# Recognizing a helical face of a Dyella RelE/ParE toxin

The site on this Dyella toxin, a RelE/ParE family member from a type II toxin-antitoxin system, posed a problem of mixed chemistry. Its largely helical surface set aliphatic and aromatic side chains beside carboxylates and amides. A partner had to cover the former without leaving the latter short of hydrogen bonds.

Target sequence: MLYAVEYAPEAVDQLEALYAYLAYEAGLNVARSYIDGIQSYCEGLNLYPERGVRRDDIRPGLRITNHQSKTIVAFTIDHAALRVAILGIYHGGQDYEGDLRAKG

Starting binder, an 86-residue miniprotein: ESLFSEIENLEKKFKAAIEEKLKNVGDPDLADNLEFFLKFFETRVERRRRDYRRRRGRDRRRYLRRVLRRLERFFRLFLRVYRRAF

Folding the sequences together gives this model.
Amino acid sequence: MLYAVEYAPEAVDQLEALYAYLAYEAGLNVARSYIDGIQSYCEGLNLYPERGVRRDDIRPGLRITNHQSKTIVAFTIDHAALRVAILGIYHGGQDYEGDLRAKG
Amino acid sequence: ESLFSEIENLEKKFKAAIEEKLKNVGDPDLADNLEFFLKFFETRVERRRRDYRRRRGRDRRRYLRRVLRRLERFFRLFLRVYRRAF
């Protein structure tokens, strides 16, 4: 039972921004390793999609994972369609709760 | 059209610049980072093409403006970090 993992356009933008930020601030090797880690986590949802913490208080069906204490990966699961949608990638102190409510 | 064509031309130019640098870089660690950067950039282009086709009207124009801004950022990253390998 394999789920298709898809990134929303905004999540793609956020991942790209994080890569650029880390490359400037911490160097290319750190940026590459960190982005690989996030992408690997997201791809692993294909077999084990029911990870993270449910935050239905923010948005129905929302799940959140705190990746390495610094990055929030926000996603939803459509079990009928066998799809996981990555809604956002938030780093540092970004207001991910407010952003996810506005996407509604 | 004009904005879309500008983005496609810049994407081709940036890809070609990265590929040319990769051919001439001697440092294995820098080569590995350039290869990752190239793949990351190519994935971005593929996603832009898919997402562009799904959008219409003002939403499409707003999206293309965001794409152009981020493309400029990637180019500045390339120039700042990789130009020593030129």

The binder engaged through its second and third helices. Its F36, F37 and F40 gathered around target Y19, while R44, R66 and R70 paired with target E16 or D13.

Each candidate was made from the best design so far, the reference, and compared with it. All structures were modeled, and every binding verdict is a prediction drawn from those models, not a measurement.

## F to W at position 36, T to R at position 43

Predicted binding improved greatly, and this candidate became the reference. On the second helix, W36 kept the phenylalanine's packing against target Y19, R32 and I35, and also reached target D36 with a hydrogen bond, which an indole can donate and a phenyl ring cannot. R43 hydrogen-bonded to target Q39, where threonine had made no lasting contact. Either edit could have driven the gain.

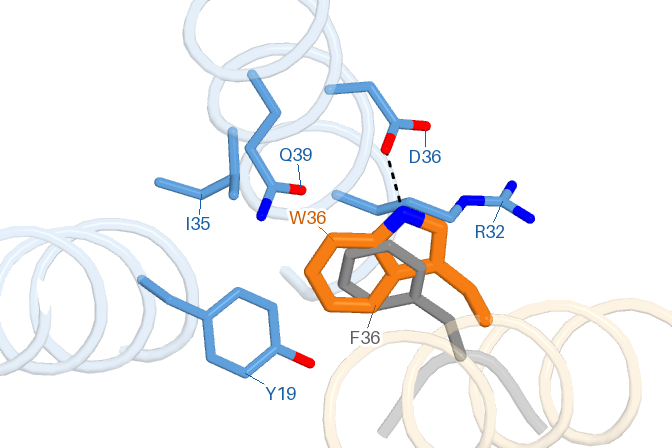
F to W at position 36 near target Y19, R32, I35 and D36, with the old side chain gray, the new one orange and target residues blue. The close-ups each come from a single predicted structure, whose polar contacts are dashed; a bond that most other predictions lack is treated as absent in the text.

## R to W at position 70, R to K at position 80

These third-helix edits brought a large predicted loss. R70 had formed a salt bridge with target D13 and a hydrogen bond to the backbone of target P9; tryptophan met target E16 instead. K80 gave up the arginine's hold on target Y24.

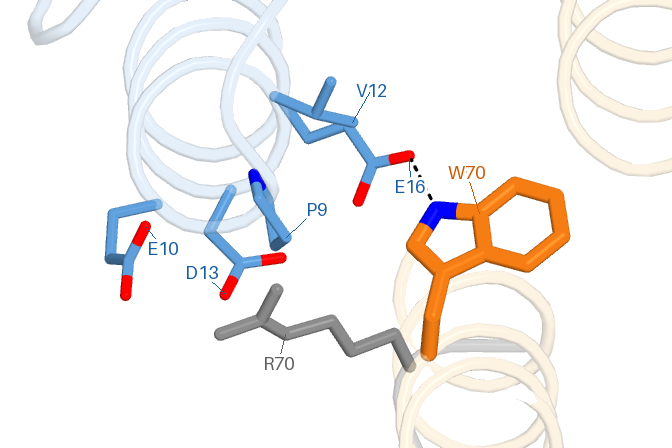
R to W at position 70, with target P9, D13 and E16.

## N to H at position 33

Predicted binding was sharply reduced. N33, on the second helix, had rested against target L28 and hydrogen-bonded to target N29. The candidate could not be placed reliably on the target, so the cause remained unclear.

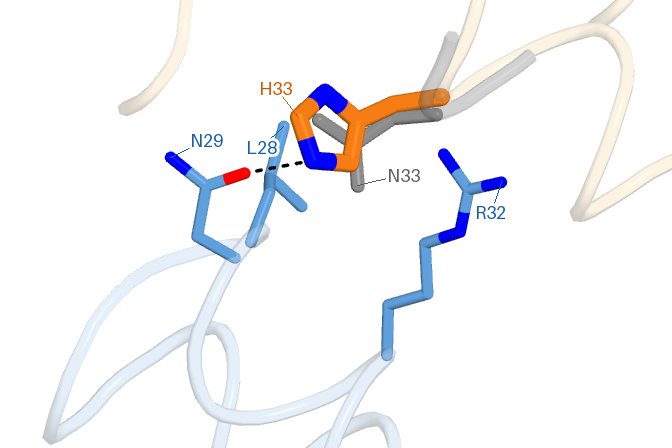
N to H at position 33, with target L28, N29 and R32.

## R to E at position 66, R to L at position 70

The pair produced a large predicted loss. Neither new residue held the target, whereas both arginines had touched target P9 and R70 had paired with target D13. Removing positive charge and adding a carboxylate plausibly suited this acidic region poorly.

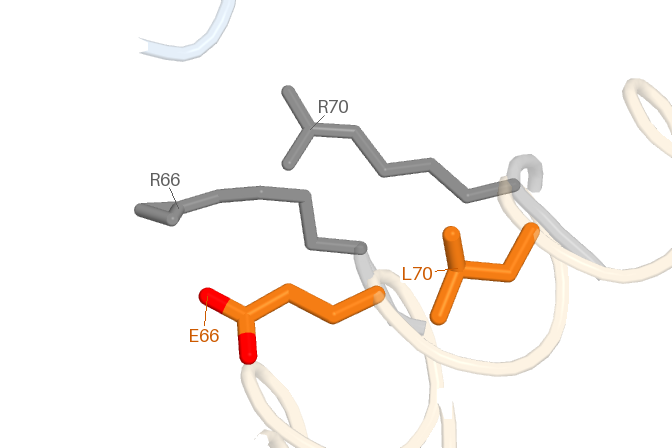
R to E at position 66 and R to L at position 70, with the old binder laid onto the new pose.

## R to G at position 66, R to F at position 70

Predicted binding fell steeply. G66 lost the contact with target P9, and F70 lay against target E16 with no means of replacing the salt bridge to target D13. Glycine may also have loosened the helix.

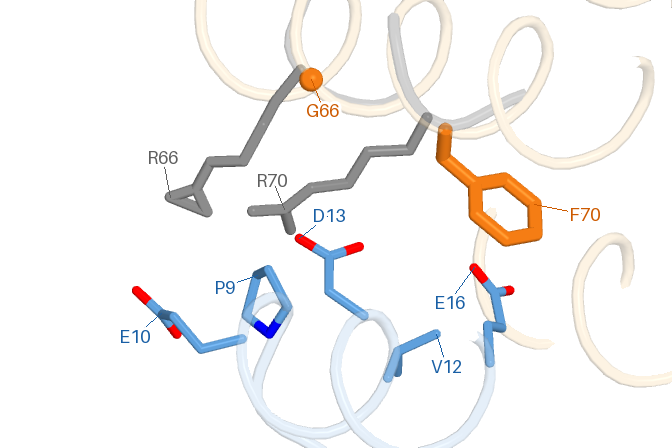
R to G at position 66 and R to F at position 70, with target P9, D13 and E16.

## R to E at position 80

Predicted binding was greatly reduced. Glutamate still touched target Y24 but lacked the arginine's hydrogen bond to its backbone, consistent with a need for a donor here. Elsewhere, binder R43 lost its bond to target Q39, and binder R73 its salt bridge to target D13.

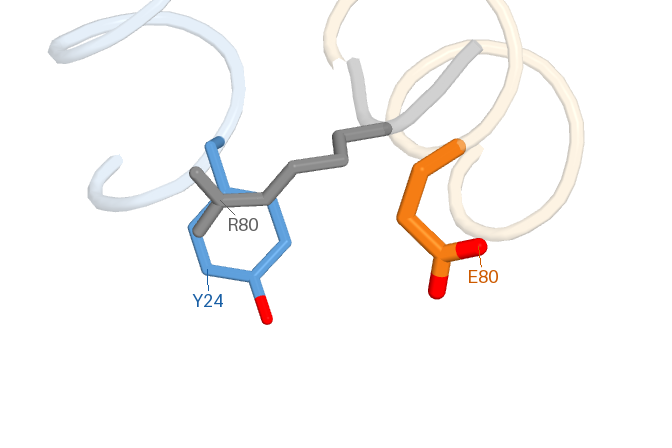
R to E at position 80 beside target Y24, with the old binder laid onto the new pose.

## R to K at position 54

The result was a large predicted loss. R54, on the second helix, had paired with target E6 despite the nearby like charge of target R83. Lysine preserved the charge, yet no dependable pose emerged. The reach or geometry of the guanidinium group may have mattered.

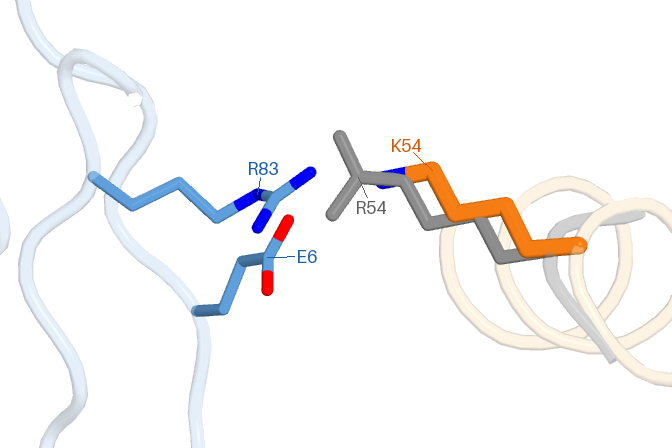
R to K at position 54 near target E6 and R83, with the variant laid onto the earlier pose.

## W to N at position 36

Predicted binding dropped sharply, and the candidate's placement was uncertain. Asparagine can donate a hydrogen bond, but it was probably too small to replace an indole spread across target Y19, R32, I35 and D36.

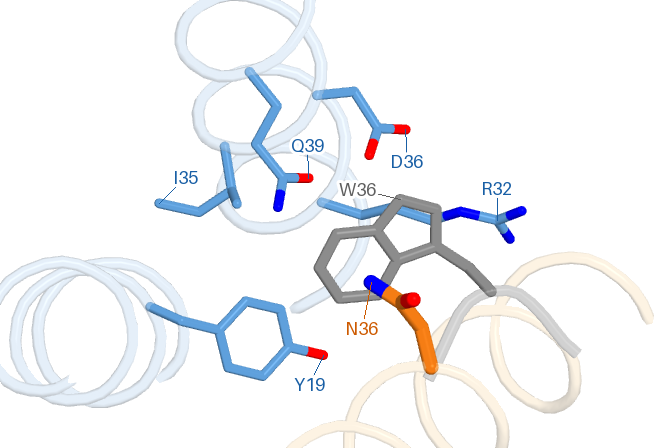
W to N at position 36, with target Y19, R32, I35 and D36.

## W to F at position 36, K to R at position 39

This candidate showed a large predicted loss. F36 touched the same target residues as tryptophan but could not hydrogen-bond to target D36. Binder position 39 stayed unengaged with either side chain. That pointed toward the indole's bond, although the edits were not separated and third-helix contacts also shifted.

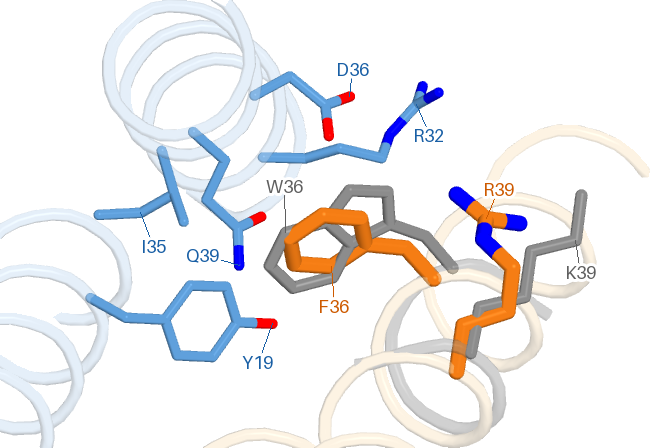
W to F at position 36 and K to R at position 39, with target Y19, R32, I35 and D36.

## Y to M at position 82, R to L at position 84

Predicted binding was reduced. Near the end of the third helix, Y82 had hydrogen-bonded to target Y19 and leaned on target L28; methionine did neither. L84 packed against target Y24, which arginine had only grazed, but this apparently did not compensate.

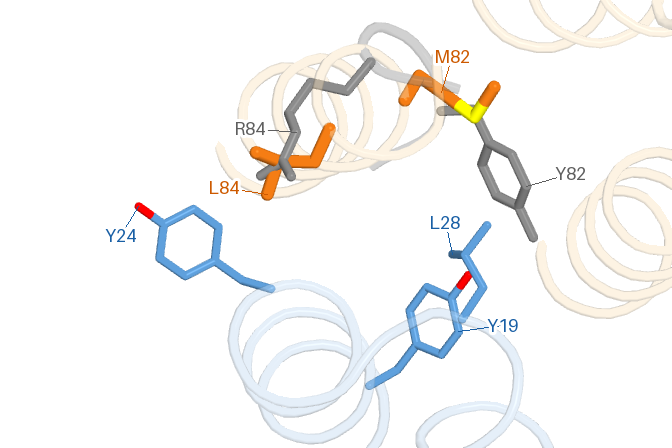
Y to M at position 82 and R to L at position 84, with target Y19, Y24 and L28.

## R to S at position 44

Predicted binding improved, making this candidate the reference. On the second helix, a salt bridge to target E16 gave way to a serine hydrogen bond. Binder F40 gained packing against target L15 and Y19, and binder R47 bonded to target Q39. The smaller side chain may have let its neighbors settle closer.

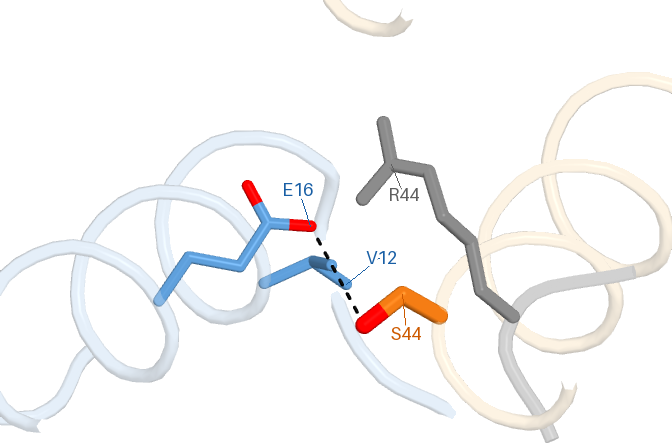
R to S at position 44, with target V12 and E16.

## L to Q at position 77

Predicted binding was essentially unchanged, and the reference stood. Glutamine rested on target A20 as leucine had, suggesting that this third-helix position could accept a polar group on a side chain of similar size.

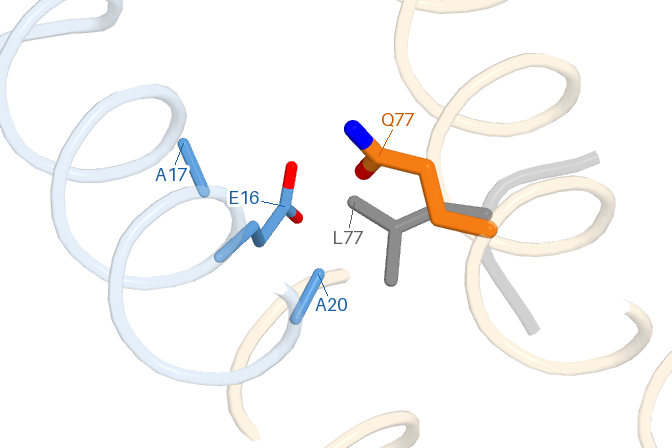
L to Q at position 77, with target E16, A17 and A20.

## L to W at position 30, R to N at position 70

The edits gave a predicted loss. W30, on the second helix, packed against target L28, which leucine had scarcely reached. N70 hydrogen-bonded to target D13 but could not form the arginine's salt bridge. The missing charge may have outweighed the added packing.

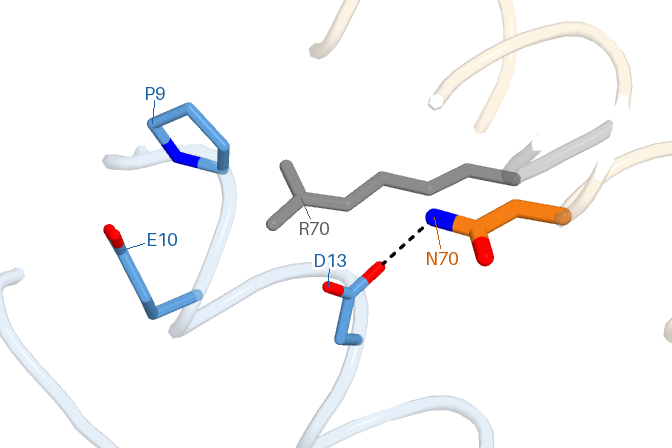
R to N at position 70, with target P9, E10 and D13.

## F to N at position 40, S to I at position 44

Predicted binding was much reduced. F40 had nestled among target L15, E16, Y19 and I35, whereas asparagine merely brushed target Q39. I44 could not hydrogen-bond to target E16, and binder R47 lost contacts too. Vacating the largely nonpolar patch was a likely cost, though it was not tested alone.

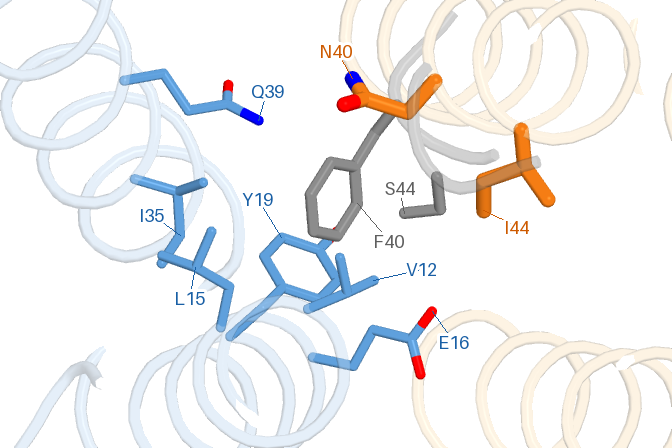
F to N at position 40 and S to I at position 44, with target L15, E16, Y19 and I35.

## R to Y at position 47

A large predicted loss followed. On the second helix, tyrosine kept the packing against target Y7 and V12 but lost the arginine's hydrogen bond to target Q39 and salt bridge to target E43. The rigid ring apparently offered nothing in return.

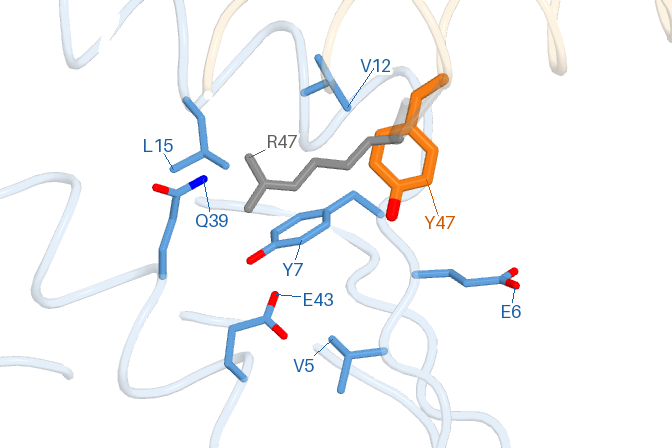
R to Y at position 47, with target Y7, V12, Q39 and E43.

## R to V at position 47, R to Y at position 48

Predicted binding improved, and the candidate became the reference. V47 also retained only the packing against target Y7 and V12, so the arginine's polar contacts were dispensable in this pairing. Y48 kept contact with target V12, added target P9, and traded salt bridges with target D13 and E16 for a hydrogen bond to D13. Binder R73 picked up target E16 as S44 released it. The gain could not be assigned to either edit alone.

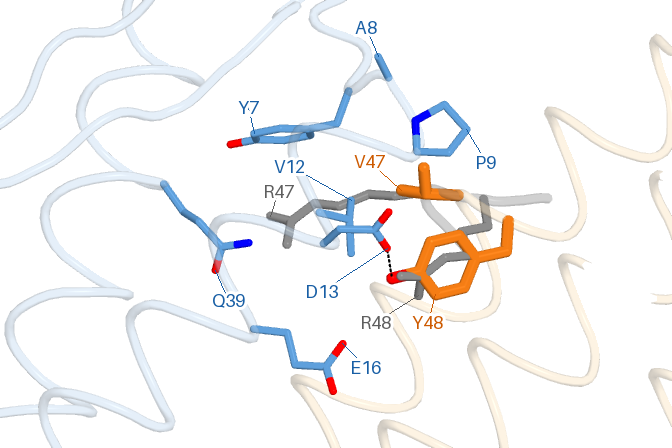
R to V at position 47 and R to Y at position 48, with target Y7, P9, V12 and D13.

## N to H at position 33, V to Q at position 47

Predicted binding declined sharply. H33 preserved the contacts with target L28 and N29, and Q47 added a hydrogen bond to the backbone of target Y7. These local contacts did not explain the result, although binder R73 and L77 both lost touch with target E16.

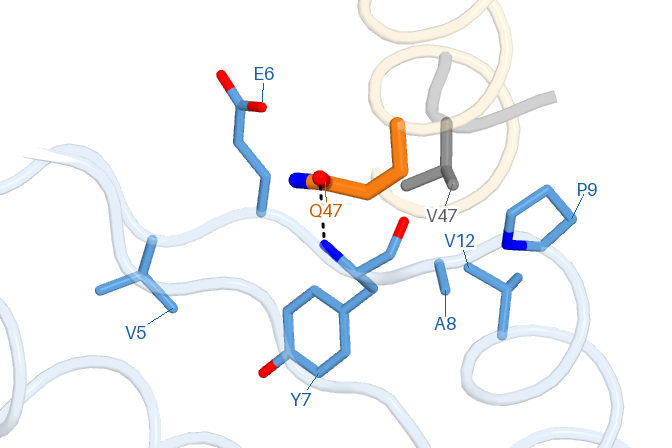
V to Q at position 47, with target Y7 and V12.

## V to Q at position 47, R to I at position 50

The outcome was a large predicted loss. Q47 again bonded to the backbone of target Y7. I50, on the same helix, packed against target E6, which arginine had hardly contacted. Shielding that carboxylate or partly burying the glutamine amide may have been costly, but the contacts left this unresolved.

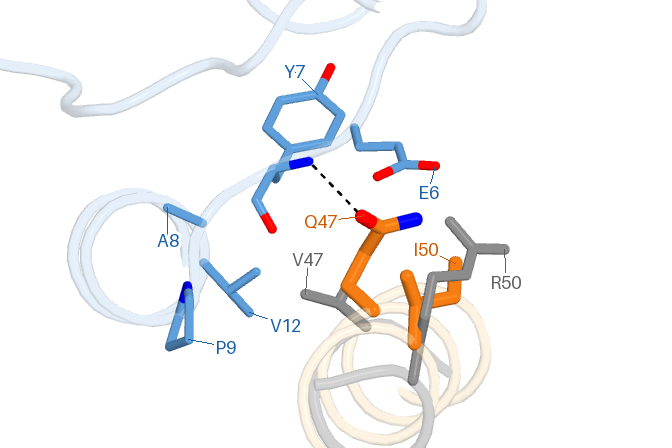
V to Q at position 47 and R to I at position 50, with target E6, Y7 and V12.

## What the predictions favored

The best design carried W36, R43, S44, V47 and Y48. Its modeled interface was well defined, and its predicted binding was greatly improved over the start.

Best binder sequence: ESLFSEIENLEKKFKAAIEEKLKNVGDPDLADNLEWFLKFFERSVEVYRRDYRRRRGRDRRRYLRRVLRRLERFFRLFLRVYRRAF

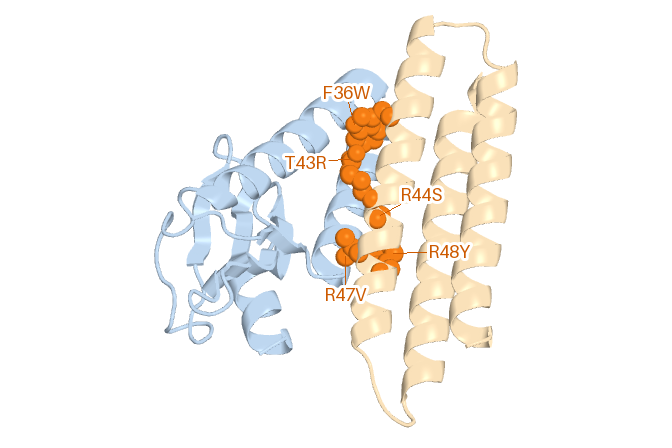
The final complex, with the target pale blue, the binder pale orange and side chains that differ from the start as orange spheres.

The predictions favored an aromatic core around target Y19: binder F37 and F40, with W36 also donating to target D36 and Y82 bonding to Y19 itself. Over target Y7, P9 and V12, they favored compact V47 paired with Y48, whose hydroxyl could satisfy target D13.

The polar surroundings were best served by binder N33 at target N29, R43 at target Q39, R54 at target E6, and R70 and R73 at target D13 and E16. Position 44 did better with small serine than with arginine, and position 77 tolerated leucine or glutamine.

The models argued against shrinking the core aromatics, replacing R54, R70 or R80, and introducing histidine at 33 or tyrosine or glutamine at 47, though several of these edits were tested only in pairs. Neither a conserved charge nor an extra hydrogen bond guaranteed that predicted binding would hold.